# Mutating a minibinder against a Psychromonas cofactor biosynthesis protein

A lysine on a β-strand of the target meets both a strand and a helix of the starting design, a 94-residue minibinder. The target is a dinitrogenase iron-molybdenum cofactor biosynthesis domain-containing protein from an unclassified Psychromonas, and the sequence may cover just one domain. All structures and binding outcomes here are computed, not measured.

Target sequence: MSYVIALTGGKLAPRFSKAEIFEFYNTQKRKIAVYKNPALDVSGCAGKRLLVNLLIERQCKTVIVRKIGENTLAKLLQASIQVQQGNTRHNIDQLLDDAILETNLLTDASQGVPKKCNGHTEHKGCKGHAG

Starting design: QLFLQIFFSPKEIKELLKNPEKYLEKYVKEVVEMFREHFGIEVSEEIVRKGFKHFIKALKSGKISGTYREEGYRVEYRFDKENNVAYFTLYILQ

Predicted complex (target, then binder):
Amino acid sequence: MSYVIALTGGKLAPRFSKAEIFEFYNTQKRKIAVYKNPALDVSGCAGKRLLVNLLIERQCKTVIVRKIGENTLAKLLQASIQVQQGNTRHNIDQLLDDAILETNLLTDASQGVPKKCNGHTEHKGCKGHAG
Amino acid sequence: QLFLQIFFSPKEIKELLKNPEKYLEKYVKEVVEMFREHFGIEVSEEIVRKGFKHFIKALKSGKISGTYREEGYRVEYRFDKENNVAYFTLYILQ
């Protein structure tokens, strides 16, 4: 069971899917694994799906993010992964403490960032074609 | 046990297949440096290189997965044909 932090430049990444790496910590706040982000060079929905699947495979309890898209948040919650919203001004130790204490869990997909240009419907399907 | 997994994009797979001698050493050094940086552990460059050679051979032959084991180390690699991406994972048994 692990706490995962989405990082860019050693700090909490502004967007979950754009993080450079993901670091896994145990309940004693020790780093036990590191992943390079599979979504950076894989287009759109496929990259995000790969990342969600990796978190599932590695039995992630809680992932710590700053901003996360509505659809990706929905997939994580559906997979019973807790999503803690962290503060980019906090260091890793503080981010882990906040997540362990569950101080700012995102519990509904609508708390994620909608992907919209000016439309009404935010069906960010993995088939993101015109239509 | 401790592990590190790196992911290979379609572009990075093409680089490895086109010029393995050039890119093999790049990724071997990256794994060694990441283990040192993140865990403070000096992993065997030779074992990592052997793991990558198995990985490249499997990619060339179209195999979708494999393992390489050495005393105290385990390498796992997997190719996702649907998304044209690959994973390389180094485990250290402590």
């Amino acid at each position: 069971m692990s706490y995962v932090i989405a990082l860019t430049g050693g700090k909490l990444a502004p967007r979950f899917s754009k993080a450079e790496i993901f670091e896994f910590y145990n309940t004693q706040k020790r780093k036990i694994a590191v992943y390079k982000n599979p979504a950076l060079d894989v287009s759109g929905c496929a990259g995000k799906r790969l990342l969600v699947n990796l978190l599932i495979e590695r039995q992630c309890k809680t992932v710590i993010v700053r901003k996360i898209g509505e659809n990706t948040l929905a997939k994580l919650l559906q997979a019973s992964i807790q999503v803690q919203q962290g503060n980019t001004r906090h260091n890793i130790d503080q981010l882990l403490d906040d997540a362990i204490l569950e101080t700012n869990l995102l519990t509904d997909a609508s708390q994620g960032v909608p992907k919209k240009c000016n439309g009404h419907t935010e069906h960010k399907g993995c088939k993101g074609h015109a239509g | 046990q401790l592990f590190l997994q790196i992911f290979f994009s379609p572009k990075e797979i093409k680089e490895l297949l086109k010029n393995p001698e050039k890119y093999l050493e790049k990724y071997v050094k990256e794994v060694v440096e990441m283990f040192r940086e993140h865990f403070g552990i000096e992993v065997s460059e030779e074992i990592v290189r052997k793991g990558f050679k198995h990985f490249i051979k499997a990619l060339k032959s179209g195999k979708i997965s494999g393992t390489y084991r050495e005393e105290g180390y385990r390498v796992e690699y997997r190719f996702d044909k649907e998304n044209n991406v690959a994973y390389f994972t180094l485990y250290i048994l402590q």

That lysine is target Lys36. The binder's first strand pairs with target residues Ile32 to Lys36, and its second helix lies against the same stretch. Every mutation is made in the binder, on the running best, which is initially the starting design.

## p.Ser9Asn

Binder Ser9 sits in a loop against target Asp41. Under p.Ser9Asn, predicted affinity falls sharply. The mutant has no reliably modelled binding position, so its contacts cannot explain the loss, and Ser9 stays.

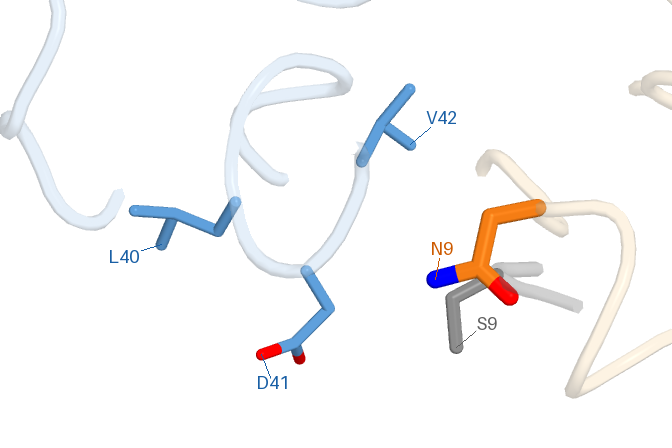
The p.Ser9Asn site with target Leu40, Asp41 and Val42, showing the old side chain in gray, the new one in orange and target residues in blue. Each close-up shows one of several predicted models, with close polar atoms joined by dashes; some don't hold up in repeat predictions, and the text doesn't count them.

## p.Leu4Val

Binder Leu4, in the first strand, only grazes target Val34. Versus the running best, p.Leu4Val is predicted to bind about equally well. Valine grazes the same residue, while binder Ile6 loses contact with target Lys36. So marginal a contact probably tolerates either aliphatic side chain. Leu4 is kept.

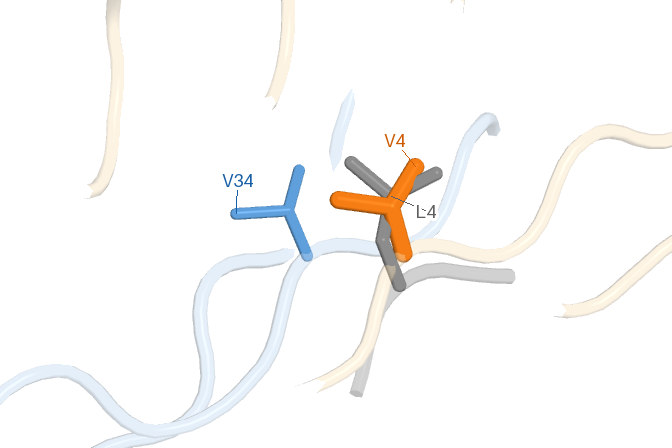
Close-up of p.Leu4Val with target Val34.

## p.Tyr87Val

Binder Tyr87, in the fourth strand, brushes target Leu50. The computed comparison with p.Tyr87Val gives a large advantage to the running best, which stands. The mutant cannot be placed on the target with confidence. Losing so light a contact hardly explains this, and the ring may instead support the binder's own structure.

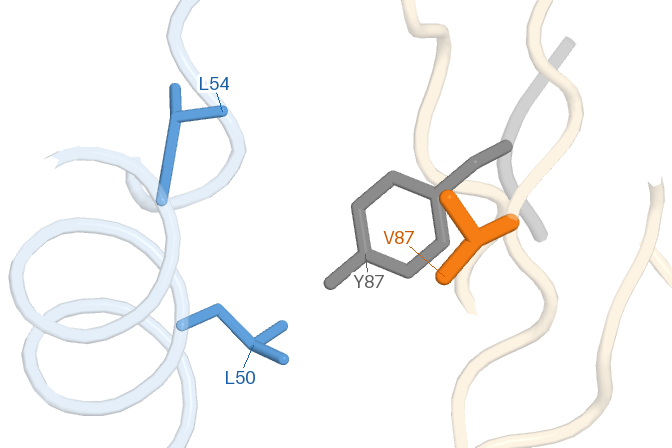
Close-up of p.Tyr87Val with target Leu50 and Leu54.

## p.Leu2Gln

Near the start of the first strand, binder Leu2 rests on target Ile32. The predicted effect of p.Leu2Gln on binding is essentially null. Glutamine only skims target Lys31 and Ile32, which suggests that this hydrophobic contact is not essential. Leu2 remains.

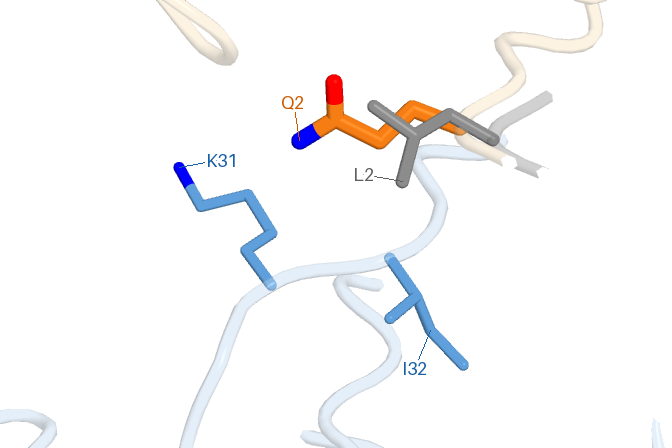
Close-up of p.Leu2Gln with target Lys31 and Ile32.

## p.His38Tyr

Binder His38, in the second helix, hydrogen-bonds to target Glu23 and Lys31 and lies against Lys31 and Val34. In the p.His38Tyr variant, modelled recognition of the target is poorer than in the running best. No dependable bound arrangement emerges, leaving the cause uncertain, and the mutation is dropped.

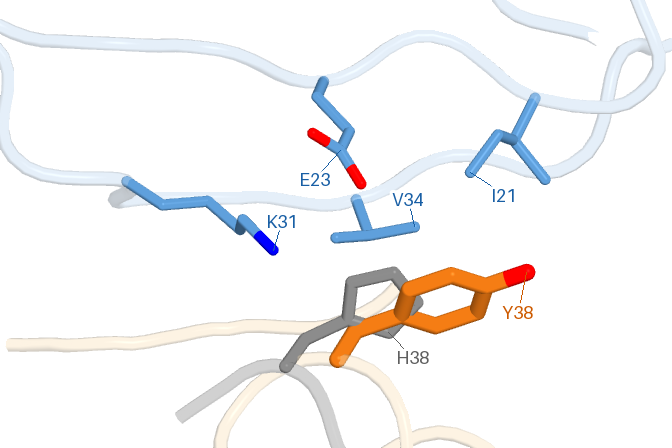
Close-up of p.His38Tyr with target Ile21, Glu23, Lys31 and Val34.

## p.Glu12Arg

Binder Glu12, in the first helix, lies close to target Asp41, another negative charge. The p.Glu12Arg variant is predicted to bind better and becomes the running best. Arginine forms a salt bridge with Asp41, so the gain probably comes from replacing repulsion with attraction.

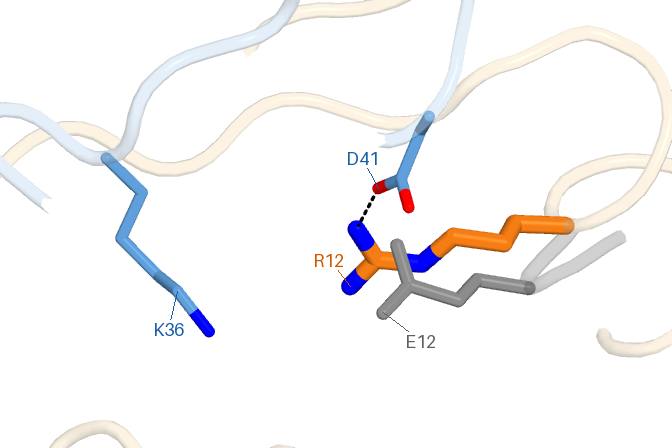
Close-up of p.Glu12Arg with target Lys36 and Asp41.

## p.His38Tyr

With Arg12 in place, binder His38 hydrogen-bonds to target Glu23 and Lys31 and touches Val34. Under p.His38Tyr, computed affinity hardly moves. Tyrosine keeps a backbone hydrogen bond to Lys31 and the Val34 contact, gives up Glu23 and reaches target Ile21. In this background, added hydrophobic contact may offset the lost polar bonds. His38 is retained.

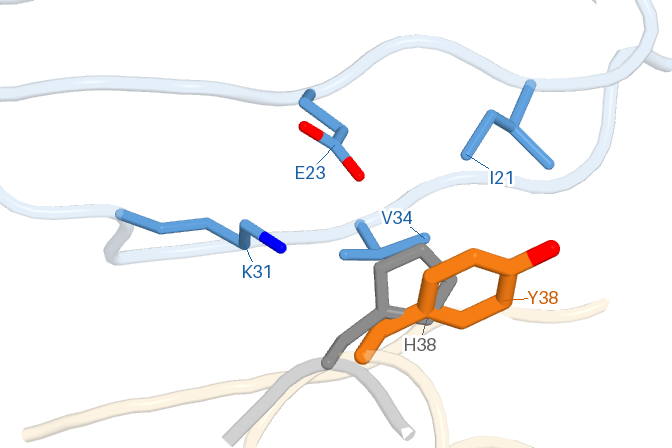
Close-up of p.His38Tyr with target Ile21, Glu23, Lys31 and Val34.

## p.Phe7Pro

Binder Phe7, in the first strand, leans on target Pro38 in the running best. The p.Phe7Pro mutant is predicted to bind better and is carried forward. Proline contacts both target Lys36 and Pro38, and its rigid ring may suit the point where the target strand gives way to a loop. The gain comes even though binder Arg12 now approaches the like-charged Lys36 and binder Val85 leaves target Leu50.

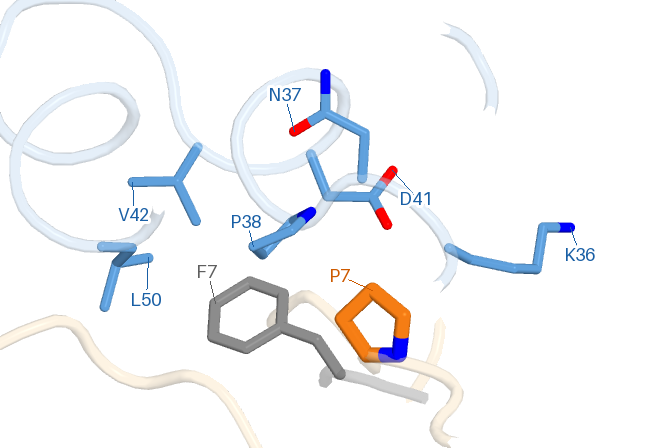
Close-up of p.Phe7Pro with target Lys36, Asn37, Pro38, Asp41, Val42 and Leu50.

## p.His38Tyr

In the design carrying Pro7 and Arg12, binder His38 still engages target Glu23, Lys31 and Val34. For predicted binding, p.His38Tyr and the running best are roughly tied. Tyrosine again trades Glu23 for target Ile21, probably an even exchange, and binder Tyr91 loses its hydrogen bond to target Arg58. The mutation is not adopted.

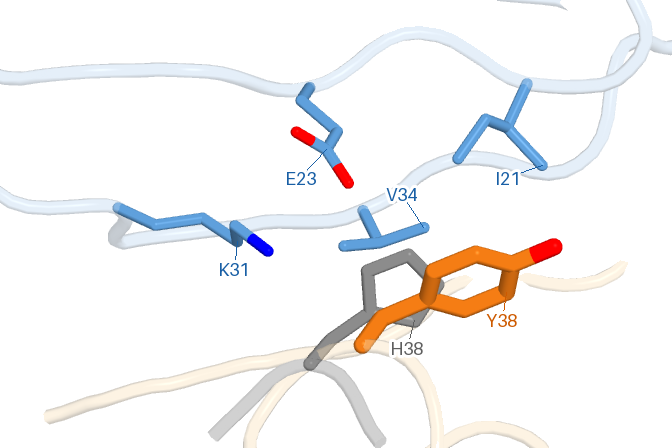
Close-up of p.His38Tyr with target Ile21, Glu23, Lys31 and Val34.

## p.Glu30Lys

Binder Glu30, in the second helix, forms a salt bridge with target Lys36. The modelled effect of p.Glu30Lys on binding is unfavorable. The new lysine lies against Lys36, while binder Arg12 is no longer near it. Turning a charge pair into a repulsion is the likely cost, and Glu30 stays.

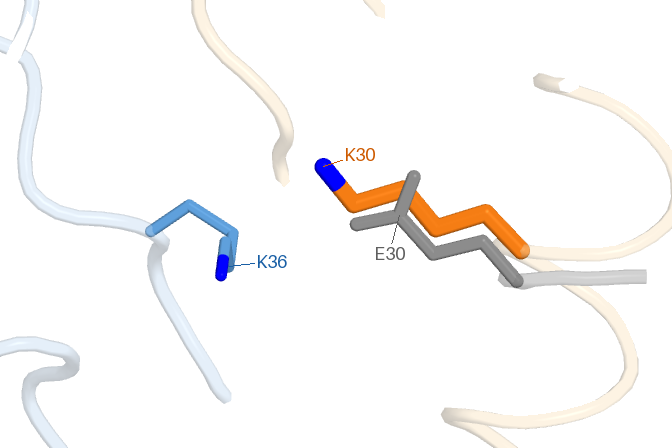
Close-up of p.Glu30Lys with target Lys36.

## p.His38Gln

Binder His38 bridges target Glu23 and Lys31 through hydrogen bonds and also touches Val34. In the p.His38Gln variant, predicted recognition is poorer than in the running best, which is unchanged. Glutamine keeps hydrogen bonds to Lys31 and contact with Val34. Like tyrosine it loses Glu23, but it gains nothing at target Ile21, which may explain the deficit.

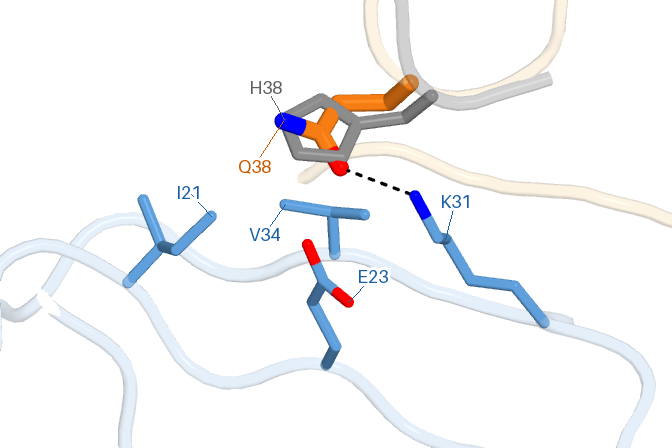
Close-up of p.His38Gln with target Ile21, Glu23, Lys31 and Val34.

## p.Phe39Glu

Binder Phe39, in the second helix, covers target Lys31, Ile32, Ala33 and Val34. Computed binding of the p.Phe39Glu variant is far worse, and it is discarded. Glutamate forms a salt bridge with Lys31 but leaves the other residues. Binder His38 loses its Val34 contact and a Lys31 hydrogen bond, and binder Arg78 its salt bridge with target Glu57. Neither the new charge pair nor new contacts from binder Leu2 and Ser9 appear to replace an aromatic ring on this largely nonpolar patch.

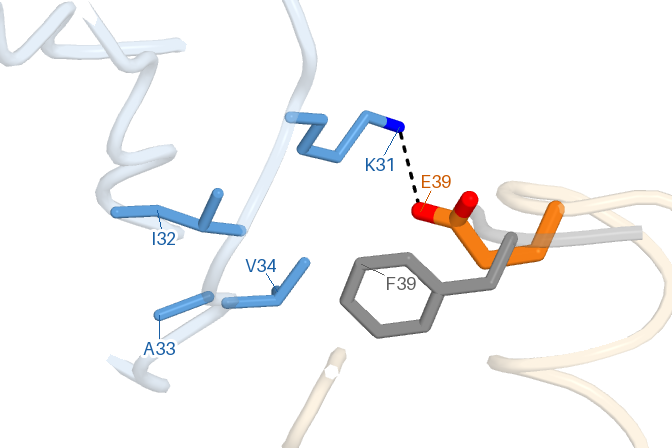
Close-up of p.Phe39Glu with target Lys31, Ile32, Ala33 and Val34.

## p.Tyr87Lys

Binder Tyr87 now makes glancing contact with target Pro38 and Leu50. Under p.Tyr87Lys, predicted affinity moves downward, so tyrosine is kept. Lysine only brushes target Glu57, without forming a salt bridge. As with valine, the contacts explain little, although both results fit a structural role for the ring.

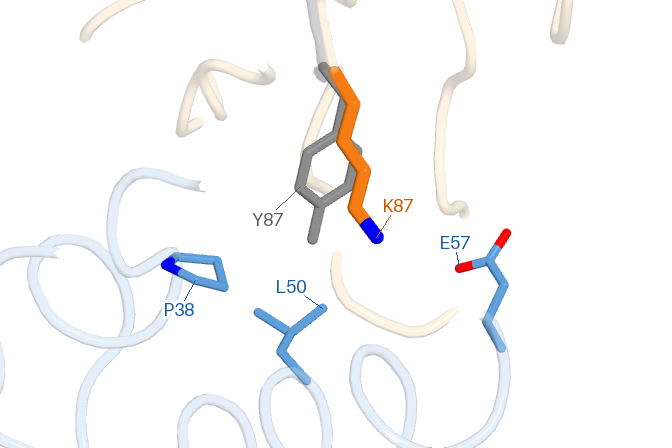
Close-up of p.Tyr87Lys with target Pro38, Leu50 and Glu57.

## p.Phe3Pro

In the first strand, binder Phe3 makes backbone hydrogen bonds with target Ile32 and Val34, and it contacts Ala33, Tyr35 and Arg58. Versus the running best, p.Phe3Pro is predicted to bind far worse and is set aside. Proline keeps only Ala33 and the Val34 bond, and binder Ile6 and Met34 both leave target Lys36. Proline has no backbone NH to donate, so the lost Ile32 bond probably disrupts the strand pairing.

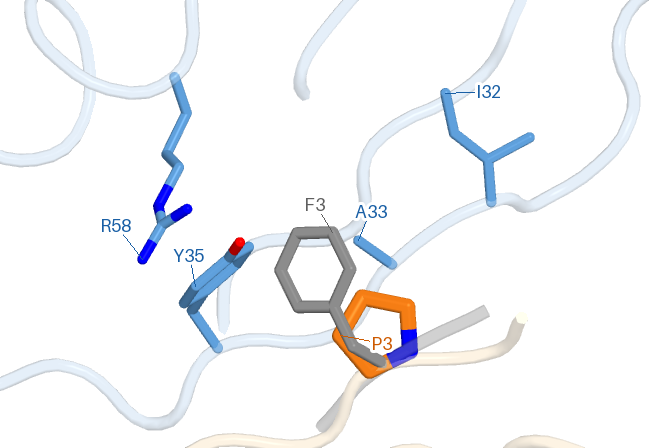
Close-up of p.Phe3Pro with target Ile32, Ala33, Tyr35 and Arg58.

## p.Tyr91Phe

Binder Tyr91, in the fourth strand, hydrogen-bonds to target Arg58. The computed comparison of p.Tyr91Phe with the running best is close to a tie. Without the hydroxyl, the ring has no persistent target contact, so that bond seems to contribute little. Tyr91 remains.

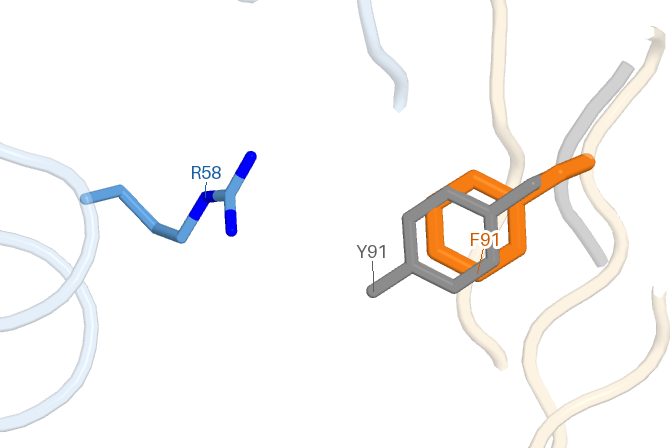
Close-up of p.Tyr91Phe with target Arg58.

## p.Leu2Met

Binder Leu2 still rests on target Ile32. The predicted effect of p.Leu2Met is unfavorable, and leucine stays. Methionine merely grazes target Lys31 and Ile32, while binder Val85 regains target Leu50. Glutamine loosened the same contact without penalty in an earlier background, so the contacts do not account for this loss.

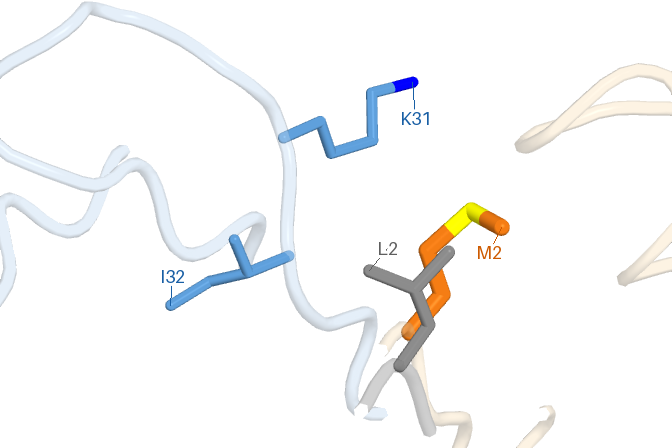
Close-up of p.Leu2Met with target Lys31 and Ile32.

## p.Ser9Asn

Binder Ser9 still touches target Asp41, but its neighbors now include Pro7 and Arg12. In the p.Ser9Asn variant, modelled recognition is improved, making it the running best. Asparagine keeps the contact and adds a hydrogen bond to Asp41. The same mutation fared far worse in the starting design, so the intervening changes may position the loop for this bond, though their separate roles are untested.

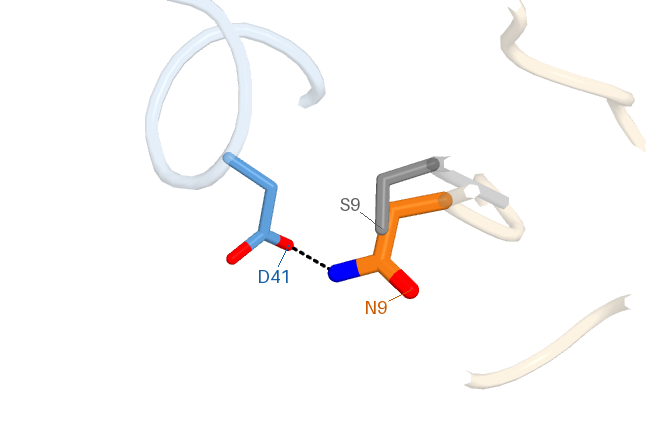
Close-up of p.Ser9Asn with target Asp41.

## p.Phe3Ala

Binder Phe3 pairs through its backbone with target Ile32 and Val34 and contacts Ala33, Tyr35 and Arg58. The p.Phe3Ala variant is predicted to bind better and replaces the running best. Alanine gives up the side-chain contacts but preserves both backbone bonds. The pairing appears to be what matters here, and a smaller side chain may let the strands settle together more easily.

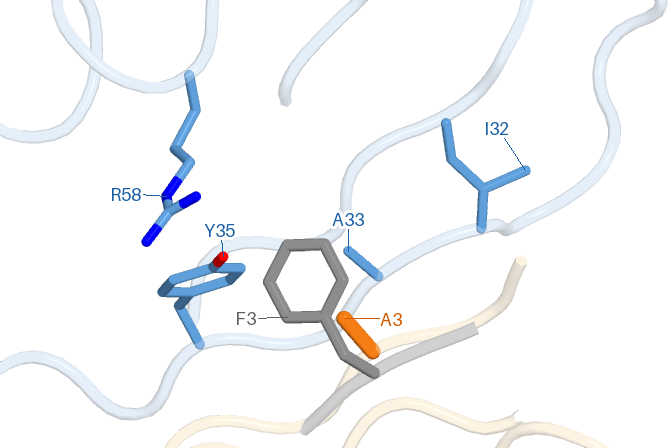
Close-up of p.Phe3Ala with target Ile32, Ala33, Tyr35 and Arg58.

## p.Ala3Pro

Binder Ala3 holds target Ile32 and Val34 through backbone hydrogen bonds. Under p.Ala3Pro, computed affinity drops steeply, and Ala3 is kept. Proline touches Ala33 and retains the Val34 bond but again loses Ile32. Binder Leu4 leaves target Val34, His38 loses a hydrogen bond to target Lys31, and Asn9 shifts to backbone-mediated bonds with target Asp41. Since alanine has no ring of phenylalanine's to lose, this result points more directly to the missing backbone NH.

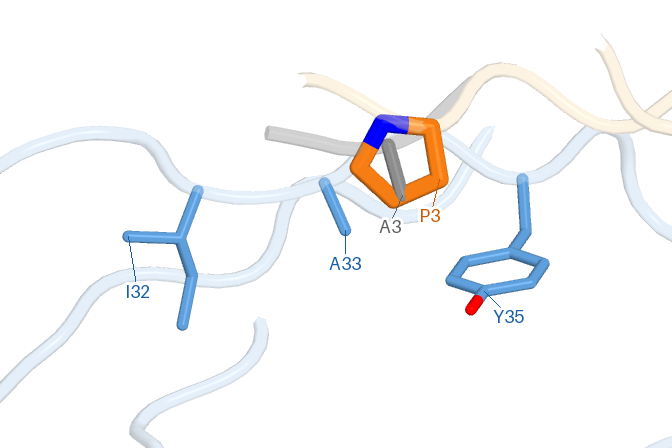
Close-up of p.Ala3Pro with target Ile32, Ala33 and Tyr35.

## The final design

The best design overall is p.Phe3Ala+p.Phe7Pro+p.Ser9Asn+p.Glu12Arg. It is predicted to bind far better than the starting design, with a confidently modelled interface.

Final sequence: QLALQIPFNPKRIKELLKNPEKYLEKYVKEVVEMFREHFGIEVSEEIVRKGFKHFIKALKSGKISGTYREEGYRVEYRFDKENNVAYFTLYILQ

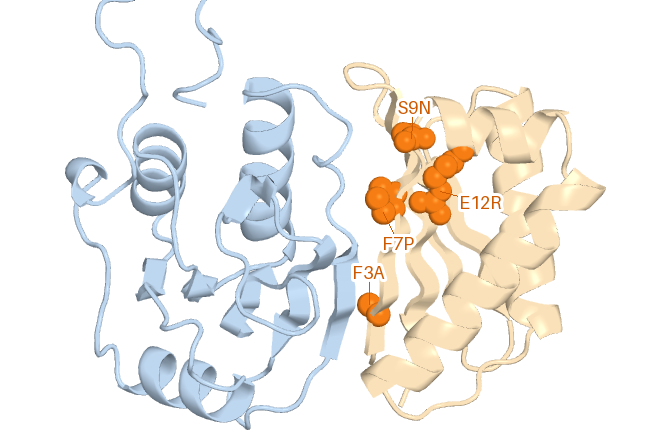
The final complex, with the target in pale blue, the binder in pale orange and side chains that differ from the start as orange spheres.

## What the predictions favor

The predictions favor a binder strand that pairs with target Ile32, Val34 and Lys36 through the backbones of binder positions 3 and 5. Position 3 does best with alanine and poorly with proline, whereas proline suits position 7, beside target Pro38.

On the binder's second helix, they favor aromatic Phe39 over target Lys31 to Val34 and acidic Glu30 opposite target Lys36. Binder position 38 suits histidine, which reaches target Glu23 and Lys31. Tyrosine matches it only in the later backgrounds, and glutamine falls short.

Near target Asp41, arginine is preferred to glutamate at binder position 12, and asparagine helps at position 9 once Pro7 and Arg12 are present. In the final model Asn9 holds Asp41, while Arg12 has lost its salt bridge and lies near target Lys36.

Binder Tyr87 is worth keeping despite its modest contacts, while Leu4 and Tyr91 tolerate conservative changes, and position 2 accepts glutamine but not methionine. The main things to avoid for predicted binding are a broken strand pairing, an acid in place of Phe39, and like charges at binder position 30 against target Lys36 or position 12 against target Asp41.